Stepwise changes to a minibinder against a TlpA family reductase

The target was a TlpA family protein disulfide reductase from Prevotellaceae.

Target sequence: MNRLIIFVWAIAFSFAVNAQTKQFTDSIVVGDIAPEVISKDTLGVEYKLSDYRGHWVLLDFWASWCGDCRREIPTVKAIAKEYPELVIYGYSLDRTAEAWRNALRKYSLSWVNVSDVKGWSHSAPPFGIRWIPTTFLIDPSGVVRAVALNETDLKTQVDSILKNK

Starting binder: FEKLLEEIASSDGPTPKQERRLFRKLVKEARKLIKKKSKEIRKQMSKLLRRAKRRAKKSPAQGRNQAMYVIDQLLDID

Predicted complex (target, then binder):
């Protein structure tokens, strides 16, 4: 059942590629309401993205195997320190739970971090992500205000938006 | 394949040479998976894989990121 549904999605995605190239690159843009994310941390505790309405949220799609994601970690930690009211919501695209847990421990990632441990196939499609790291800065109303694909762009955009507070 | 993912995840600061080696291993895995797919999926995924190989010339890590996306999509498609 799920494989047939995913297969139909892949075919529909293929048909759309020729006419919908910007859909691959522009699935979620500034001004969109962020899709819901519901998943569990390594202890099985569930976290909903929508529970953080009323706060600025940085939604961070990453994975333990992603070198660019690992290089971004110091920047995300600095942002967390500079903006203590900013909620960071990490979503791992790992396919092995052990690699995910080991990376959380190795890099001392203390913010909310969740995964279904199914790679891109479940939580990423509503966001249209084809690259990681990808981070979304989400305002207290759930509206995306920035999308960043690297640590320099991330820091610049977060500062531009939040430093005026 | 899972052993390769564990190797990549446990690497701290791989050299450019190690990055290229890991990327080539991922391309080999992607090609194996592509062979098993329908003609239309093979065409689309081969196109994405060629793009990943071009990116890898400038940055093996970026090429790896794209190759992982291709593999991940193929694992969820029959």
């Amino acid at each position: 059942m799920n494989r047939l549904i995913i297969f139909v999605w892949a075919i529909a995605f293929s048909f759309a590629v020729n006419a919908q190239t910007k859909q691959f690159t522009d699935s979620i843009v500034v001004g969109d309401i962020a899709p819901e994310v519901i998943s569990k941390d390594t202890l099985g505790v569930e976290y909903k993205l929508s529970d953080y309405r009323g706060h600025w949220v940085l939604l961070d799609f990453w994975a333990s195997w992603c070198g660019d994601c690992r290089r971004e970690i110091p920047t995300v930690k600095a942002i967390a320190k500079e903006y203590p009211e900013l909620v960071i919501y990490g979503y791992s695209l790992d396919r092995t739970a052990e690699a995910w847990r080991n990376a959380l421990r190795k890099y001392s990632l203390s913010w909310v971090n969740v995964s279904d441990v199914k790679g891109w196939s479940h939580s990423a499609p509503p966001f249209g992500i084809r690259w990681i790291p990808t981070t979304f800065l989400i305002d207290p109303s759930g509206v995306v205000r920035a999308v960043a694909l690297n640590e320099t762009d991330l820091k610049t955009q977060v500062d531009s938006i939040l430093k005026n507070k | 394949f899972e052993k390769l993912l564990e190797e990549i995840a446990s690497s701290d600061g791989p050299t450019p040479k190690q990055e290229r080696r890991l990327f080539r291993k991922l391309v080999k895995e992607a090609r194996k998976l592509i062979k098993k797919k329908s003609k239309e999926i093979r065409k689309q995924m081969s196109k994405l894989l060629r793009r990943a190989k071009r990116r890898a010339k400038k940055s093996p890590a970026q090429g790896r990121n794209q190759a992982m996306y291709v593999i991940d999509q193929l694992l969820d498609i029959d």

All structures and effects below came from prediction rather than measurement, and real binding may differ.

Step 1. The replacements were Gln66 to Tyr and Asp76 to His, both in binder helix 3. Gln66 had touched target Trp131 and hydrogen-bonded to Arg130's backbone, while Asp76 had bonded to target Arg95 and Ser121. The parent was the better predicted binder of the two. The new rings lay against Trp131 and Ser121 without those polar bonds, and may have been too bulky.

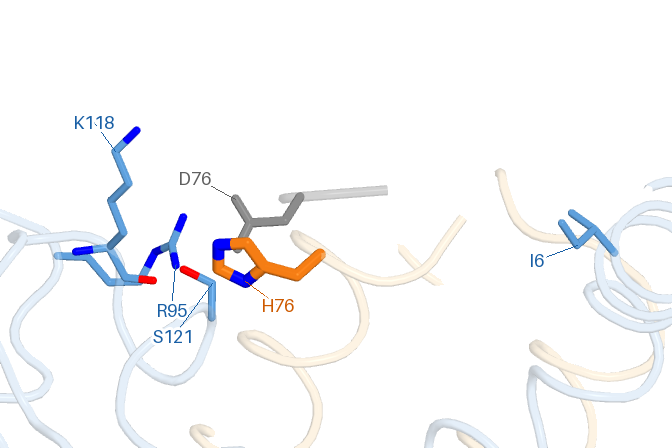
Asp76 to His near target Arg95, Lys118 and Ser121, with the old side chain gray, the new one orange and target residues blue. The close-ups each come from a single predicted structure, whose polar contacts are dashed; the text goes by what most predictions agree on, which may be fewer bonds.

Step 2. Loop residue Ala9 to Leu came with Met68 to Phe in helix 3. The originals had touched target Ser64 and Trp65, respectively. Together the replacements reduced predicted binding. Both new residues contacted Trp65, but the binder shifted, suggesting crowding.

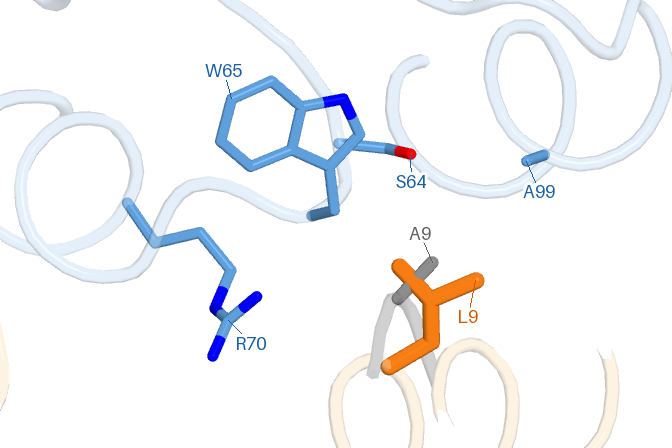
Ala9 to Leu, with target Ser64, Trp65, Arg70 and Ala99.

Step 3. Next came Gln44 to Leu in helix 2 and Tyr69 to Asp in helix 3. Gln44 had no lasting contact, whereas Tyr69 had rested on target Trp120 and Arg130. This variant was predicted to be far looser than the parent. It could not be placed reliably on the target, plausibly because a small acid could not substitute for the aromatic ring.

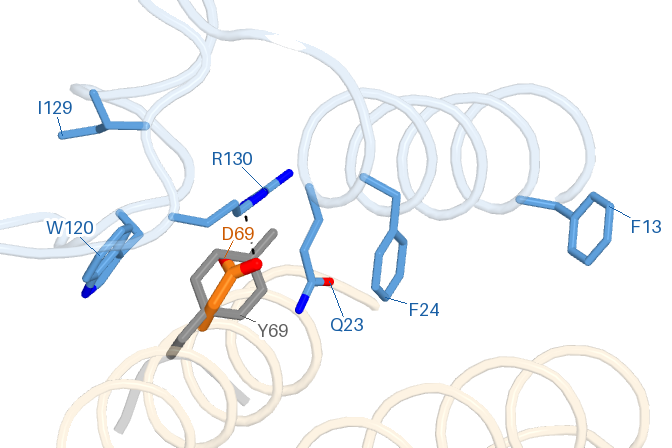
Tyr69 to Asp, with target Trp120, Ile129 and Arg130.

Step 4. Helix 3 received Asp72 to Tyr and Ile77 to Val. Asp72 had formed a salt bridge with target Arg95 and hydrogen-bonded to Trp120's backbone; Ile77 had no regular partner. Predicted affinity came out behind the parent's. Tyr72 spread across target Trp65, Arg95, Gly119 and Trp120, and Val77 reached target Lys22. However, the binder moved and both Asp72 and Asp76 bridges to Arg95 were gone, which the extra packing apparently could not offset.

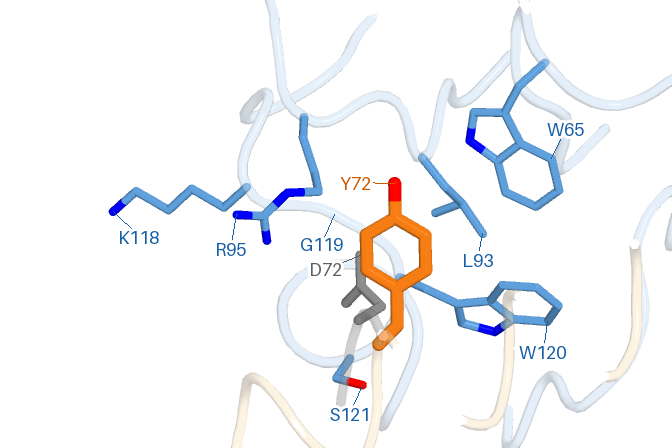
Asp72 to Tyr, with target Trp65, Arg95, Gly119 and Trp120.

Step 5. Arg55 to Trp in helix 2 accompanied Met68 to Glu. Arg55 had grazed target Trp131, and Met68 had leaned on target Trp65. The parent was by far the better predicted binder. No dependable binding arrangement emerged, perhaps because the acid was poorly suited to a spot against tryptophan.

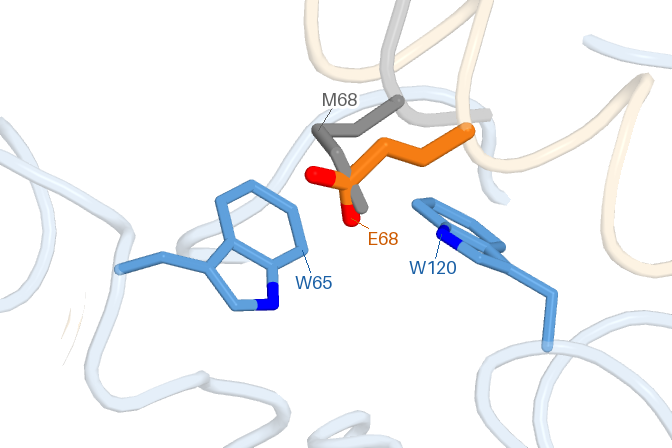
Met68 to Glu, with target Trp65 and Trp120.

Step 6. Glu6 to Leu, in the opening loop, was paired with Asp76 to Asn. Glu6 had no consistent contact, while Asp76 had bonded to target Arg95 and Ser121. The pair boosted predicted binding and became the parent. Leu6 settled against target Thr96, Glu98 and Ala99, while Asn76 only brushed its neighbors. New packing and the removal of an acid near Glu98 may have helped, and the Asp76 salt bridge appeared dispensable.

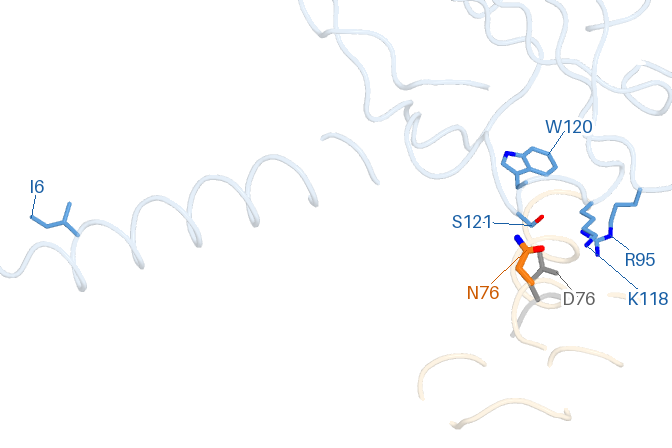
Asp76 to Asn, with target Arg95, Lys118, Trp120 and Ser121.

Step 7. The replacements were Ala9 to Ile and Lys47 to Ile. Ala9 had touched target Ser64, while Lys47, in helix 2, had no stable contact. The prediction was much looser binding than the parent's. Ile9 reached target Ser64 and Ala99, and Ile47 found no partner. The binder shifted and Ser11 lost its backbone bond to target Arg70, again suggesting little room at position 9.

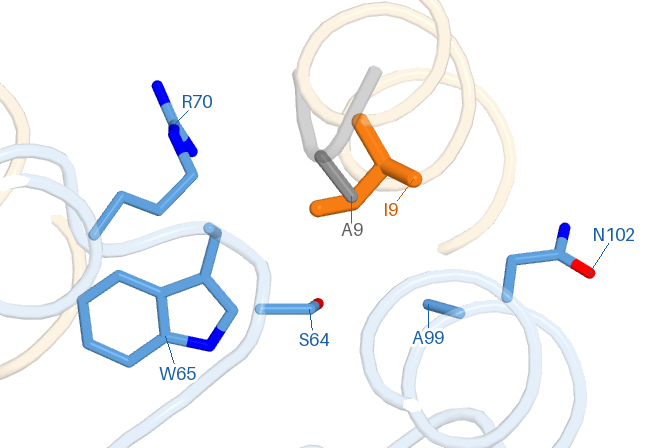
Ala9 to Ile, with target Ser64, Trp65, Arg70 and Ala99.

Step 8. Helix 3 took Arg64 to Ile and Tyr69 to Trp. Arg64 had sat near the like-charged target Arg70, and Tyr69 against target Trp120 and Arg130. Predicted affinity came out ahead, making this the parent. Ile64 packed against target Trp65, and Trp69 kept the tyrosine's partners. Trading repulsion for hydrophobic contact was a likely reason, though binder Ser10 and Arg55 also gained contacts with target Lys106 and Trp131.

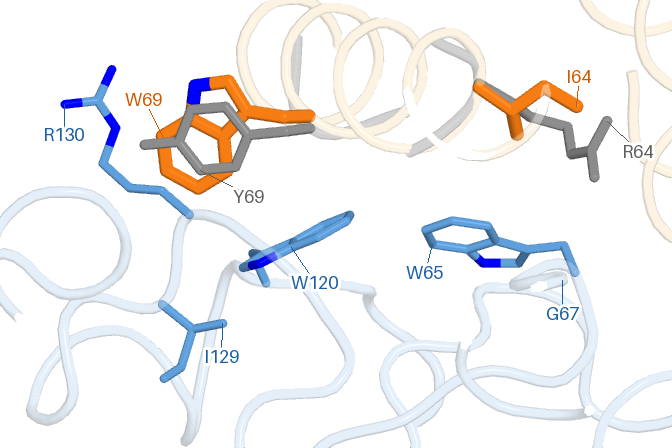
Tyr69 to Trp and Arg64 to Ile, with target Trp65, Trp120 and Arg130.

Step 9. Ser10 to Asp in the loop came with Gln62 to Arg in helix 3. Ser10's backbone had bonded to target Lys106, and Gln62 had touched target Trp131. Neither parent nor variant was the clearly better predicted binder, so the parent stayed. Arg62 kept Trp131 and added a salt bridge to target Asp68, but Asp10 only skimmed Lys106. Gain and loss may have canceled.

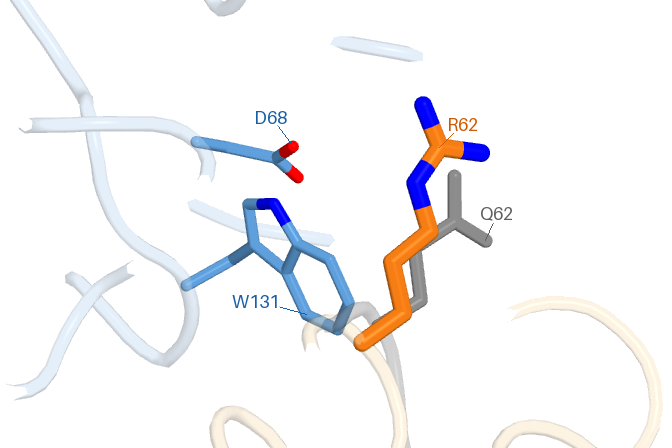
Gln62 to Arg, with target Asp68 and Trp131.

Step 10. Glu19 to Leu in helix 1 joined Gln66 to Met. Glu19 had lightly touched target Gly67 and Arg71, and Gln66 had grazed target Trp131. Predicted binding hardly changed, and neither was kept. Leu19 had no partner, and Met66 packed against Trp131 while binder Arg55 left it, possibly an even exchange.

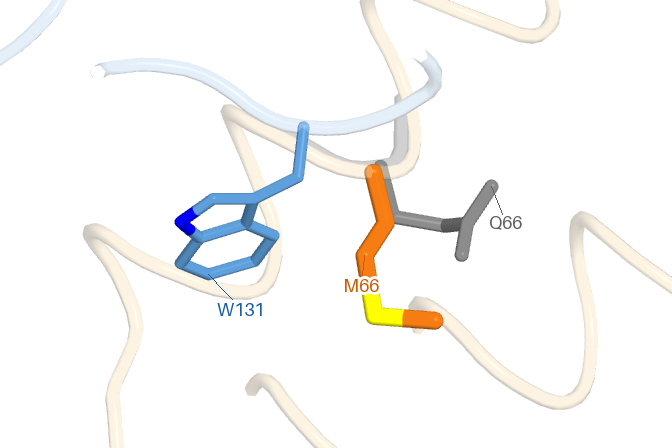
Gln66 to Met, with target Trp131.

Step 11. Loop residue Gly13 to Ser was combined with Leu75 to Glu in helix 3. Gly13 had no steady contact; Leu75 had lain against target Arg95. The variant was predicted to be about indistinguishable from the parent, which remained. Ser13 stayed free. Glu75 and binder Glu2 formed salt bridges to Arg95 as Asp72 lost its own, so the acids may simply have traded places.

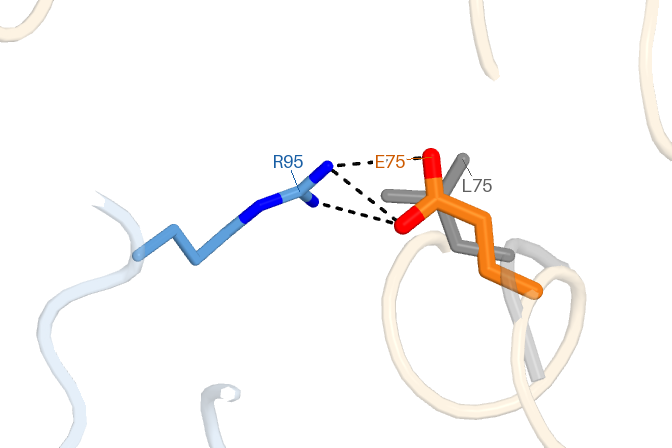
Leu75 to Glu, with target Arg95.

Step 12. The replacements were Arg55 to Met and Trp69 back to Tyr. Arg55 had contacted target Trp131, and Trp69 target Trp120 and Arg130. Predicted affinity came out about even, leaving the parent in place. Both new residues kept those partners, suggesting that either ring served at position 69.

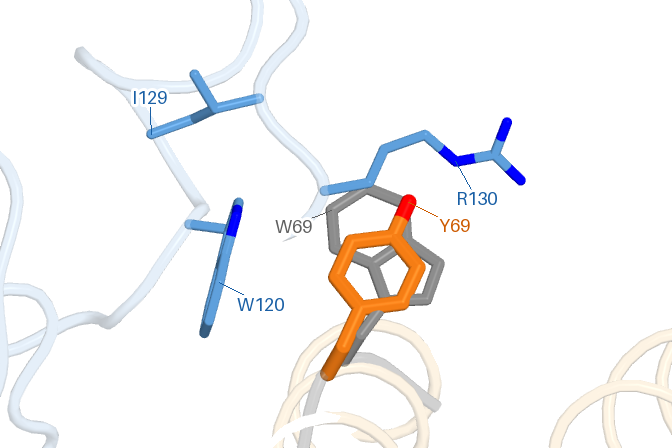
Trp69 to Tyr, with target Trp120, Ile129 and Arg130.

Step 13. Ser11 to Val in the loop accompanied Ala61 to Gln in helix 3. Ser11's backbone had bonded to target Lys106, while Ala61 had brushed target Asp68 and Arg71. The prediction favored neither design, so the parent stood. Val11's backbone bonded to target Arg70 instead, and Gln61 to the backbone of target Gly67. Binder Ser10 also released Lys106, perhaps balancing the gains.

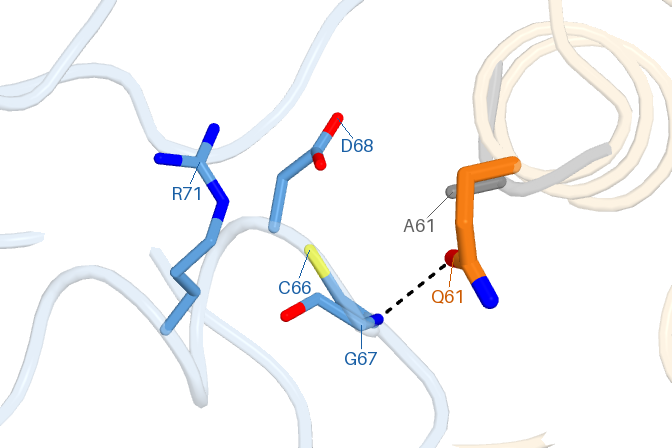
Ala61 to Gln, with target Gly67, Asp68 and Arg71.

Step 14. Ala9 to Lys was tried with Arg55 to Trp. Ala9 had nestled against target Ser64 and Ala99, and Arg55 against target Trp131. The pair reduced predicted binding. Trp55 retained Trp131, but Lys9 made no lasting contact. All three larger residues at position 9 had now accompanied a decline, pointing to a preference for small size, although none was tested alone.

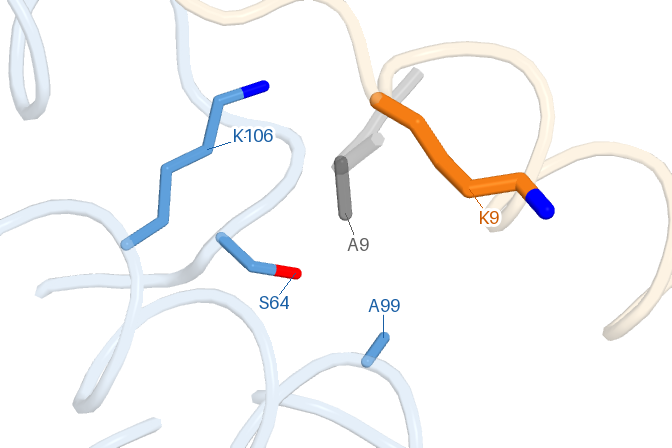
Ala9 to Lys, with target Ser64, Ala99 and Lys106.

Step 15. Gly13 to Asn came with Trp69 to Tyr. Gly13 had been without a partner, and Trp69 had rested on target Trp120 and Arg130. Predicted binding was probably indistinguishable from the parent's, and the parent was retained. Asn13 stayed free and Tyr69 kept both contacts. This suggested that Ile64, more than Trp69, had driven the gain in step 8.

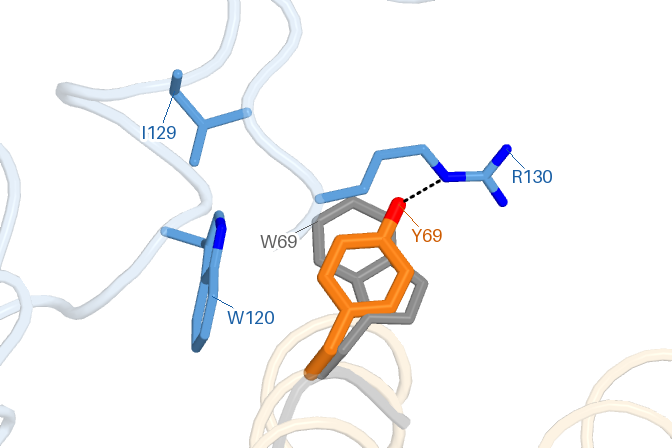
Trp69 to Tyr, with target Trp120, Ile129 and Arg130.

Step 16. Gly13 to Asn was paired with Leu75 to Glu, replacing an unengaged residue and one touching target Arg95. Predicted affinity came out roughly even, so neither was adopted. Asn13 found no partner, and Glu75 again bridged to Arg95. The loop gained bonds to target Arg70 and Tyr107 but lost one to Lys106. The contacts did not explain why nothing improved.

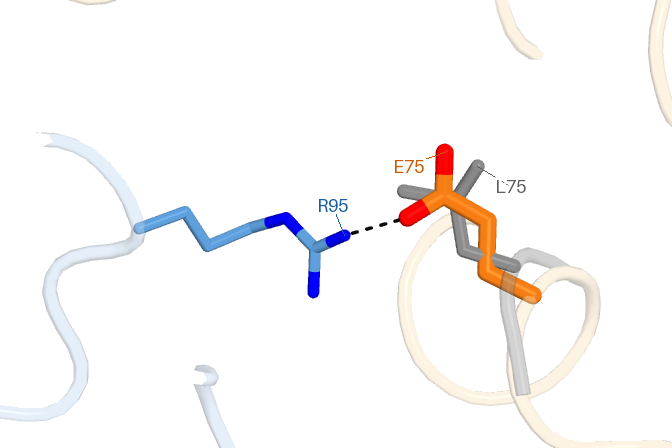
Leu75 to Glu, with target Arg95.

Step 17. The opening loop received Leu6 to Val and Ile8 to Pro. Leu6 had touched target Thr96, Glu98 and Ala99, and Ile8 target Trp65. The variant was the better predicted binder, and both replacements were kept. Val6 retained only Glu98 and Pro8 grazed target Lys106, but binder Phe1 and Glu2 now engaged target Arg95, with Glu2 forming a salt bridge. Proline may have reshaped the loop to bring them in, even as Ala9 lost target Ser64 and Leu75 lost Arg95.

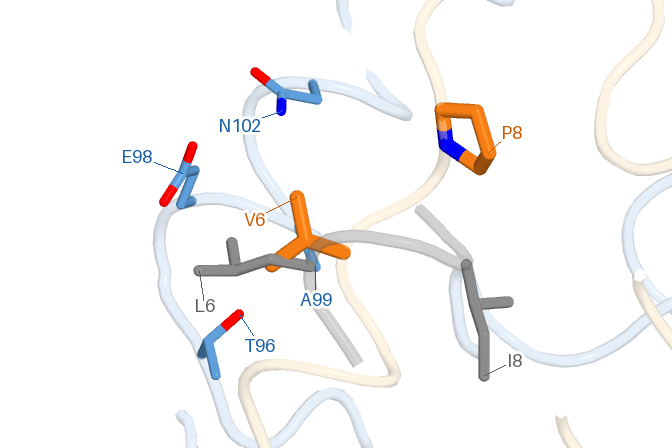
Leu6 to Val and Ile8 to Pro, with the old binder overlaid on the new pose and target Thr96, Glu98, Ala99 and Asn102.

That variant was the best overall, with a confidently modelled interface and far better predicted binding than the start. It carried Glu6 to Val, Ile8 to Pro, Arg64 to Ile, Tyr69 to Trp and Asp76 to Asn.

Final binder: FEKLLVEPASSDGPTPKQERRLFRKLVKEARKLIKKKSKEIRKQMSKLLRRAKRRAKKSPAQGINQAMWVIDQLLNID

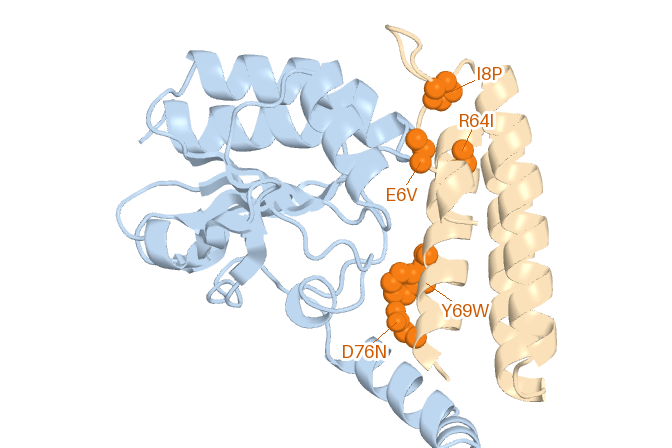
The final complex, with the target pale blue, the binder pale orange and side chains differing from the start as orange spheres.

The predictions favored covering the target's tryptophans, mainly with helix 3. Binder Ile64, Met68 and Leu5 supplied aliphatic contact with Trp65, while Met68 and an aromatic residue at 69, either Tyr or Trp, covered Trp120. Binder Arg55, Gln62 and Asn65 lay against Trp131, with Asn65 also bonding to the backbone of target Ile132.

Around that patch, the favored design matched acids to the target's basic residues: Asp72 and Glu2 to Arg95, Glu7 to Lys106, and Glu19 to Arg70. It also kept a nonpolar residue at binder position 6 and alanine at 9. Added salt bridges from positions 62 and 75 brought no clear predicted gain. Since replacements always came in pairs, the things to avoid remained inferences: acids at 68 or 69, larger residues at 9, a ring in place of Asp72, and a positive charge at 64 near target Arg70.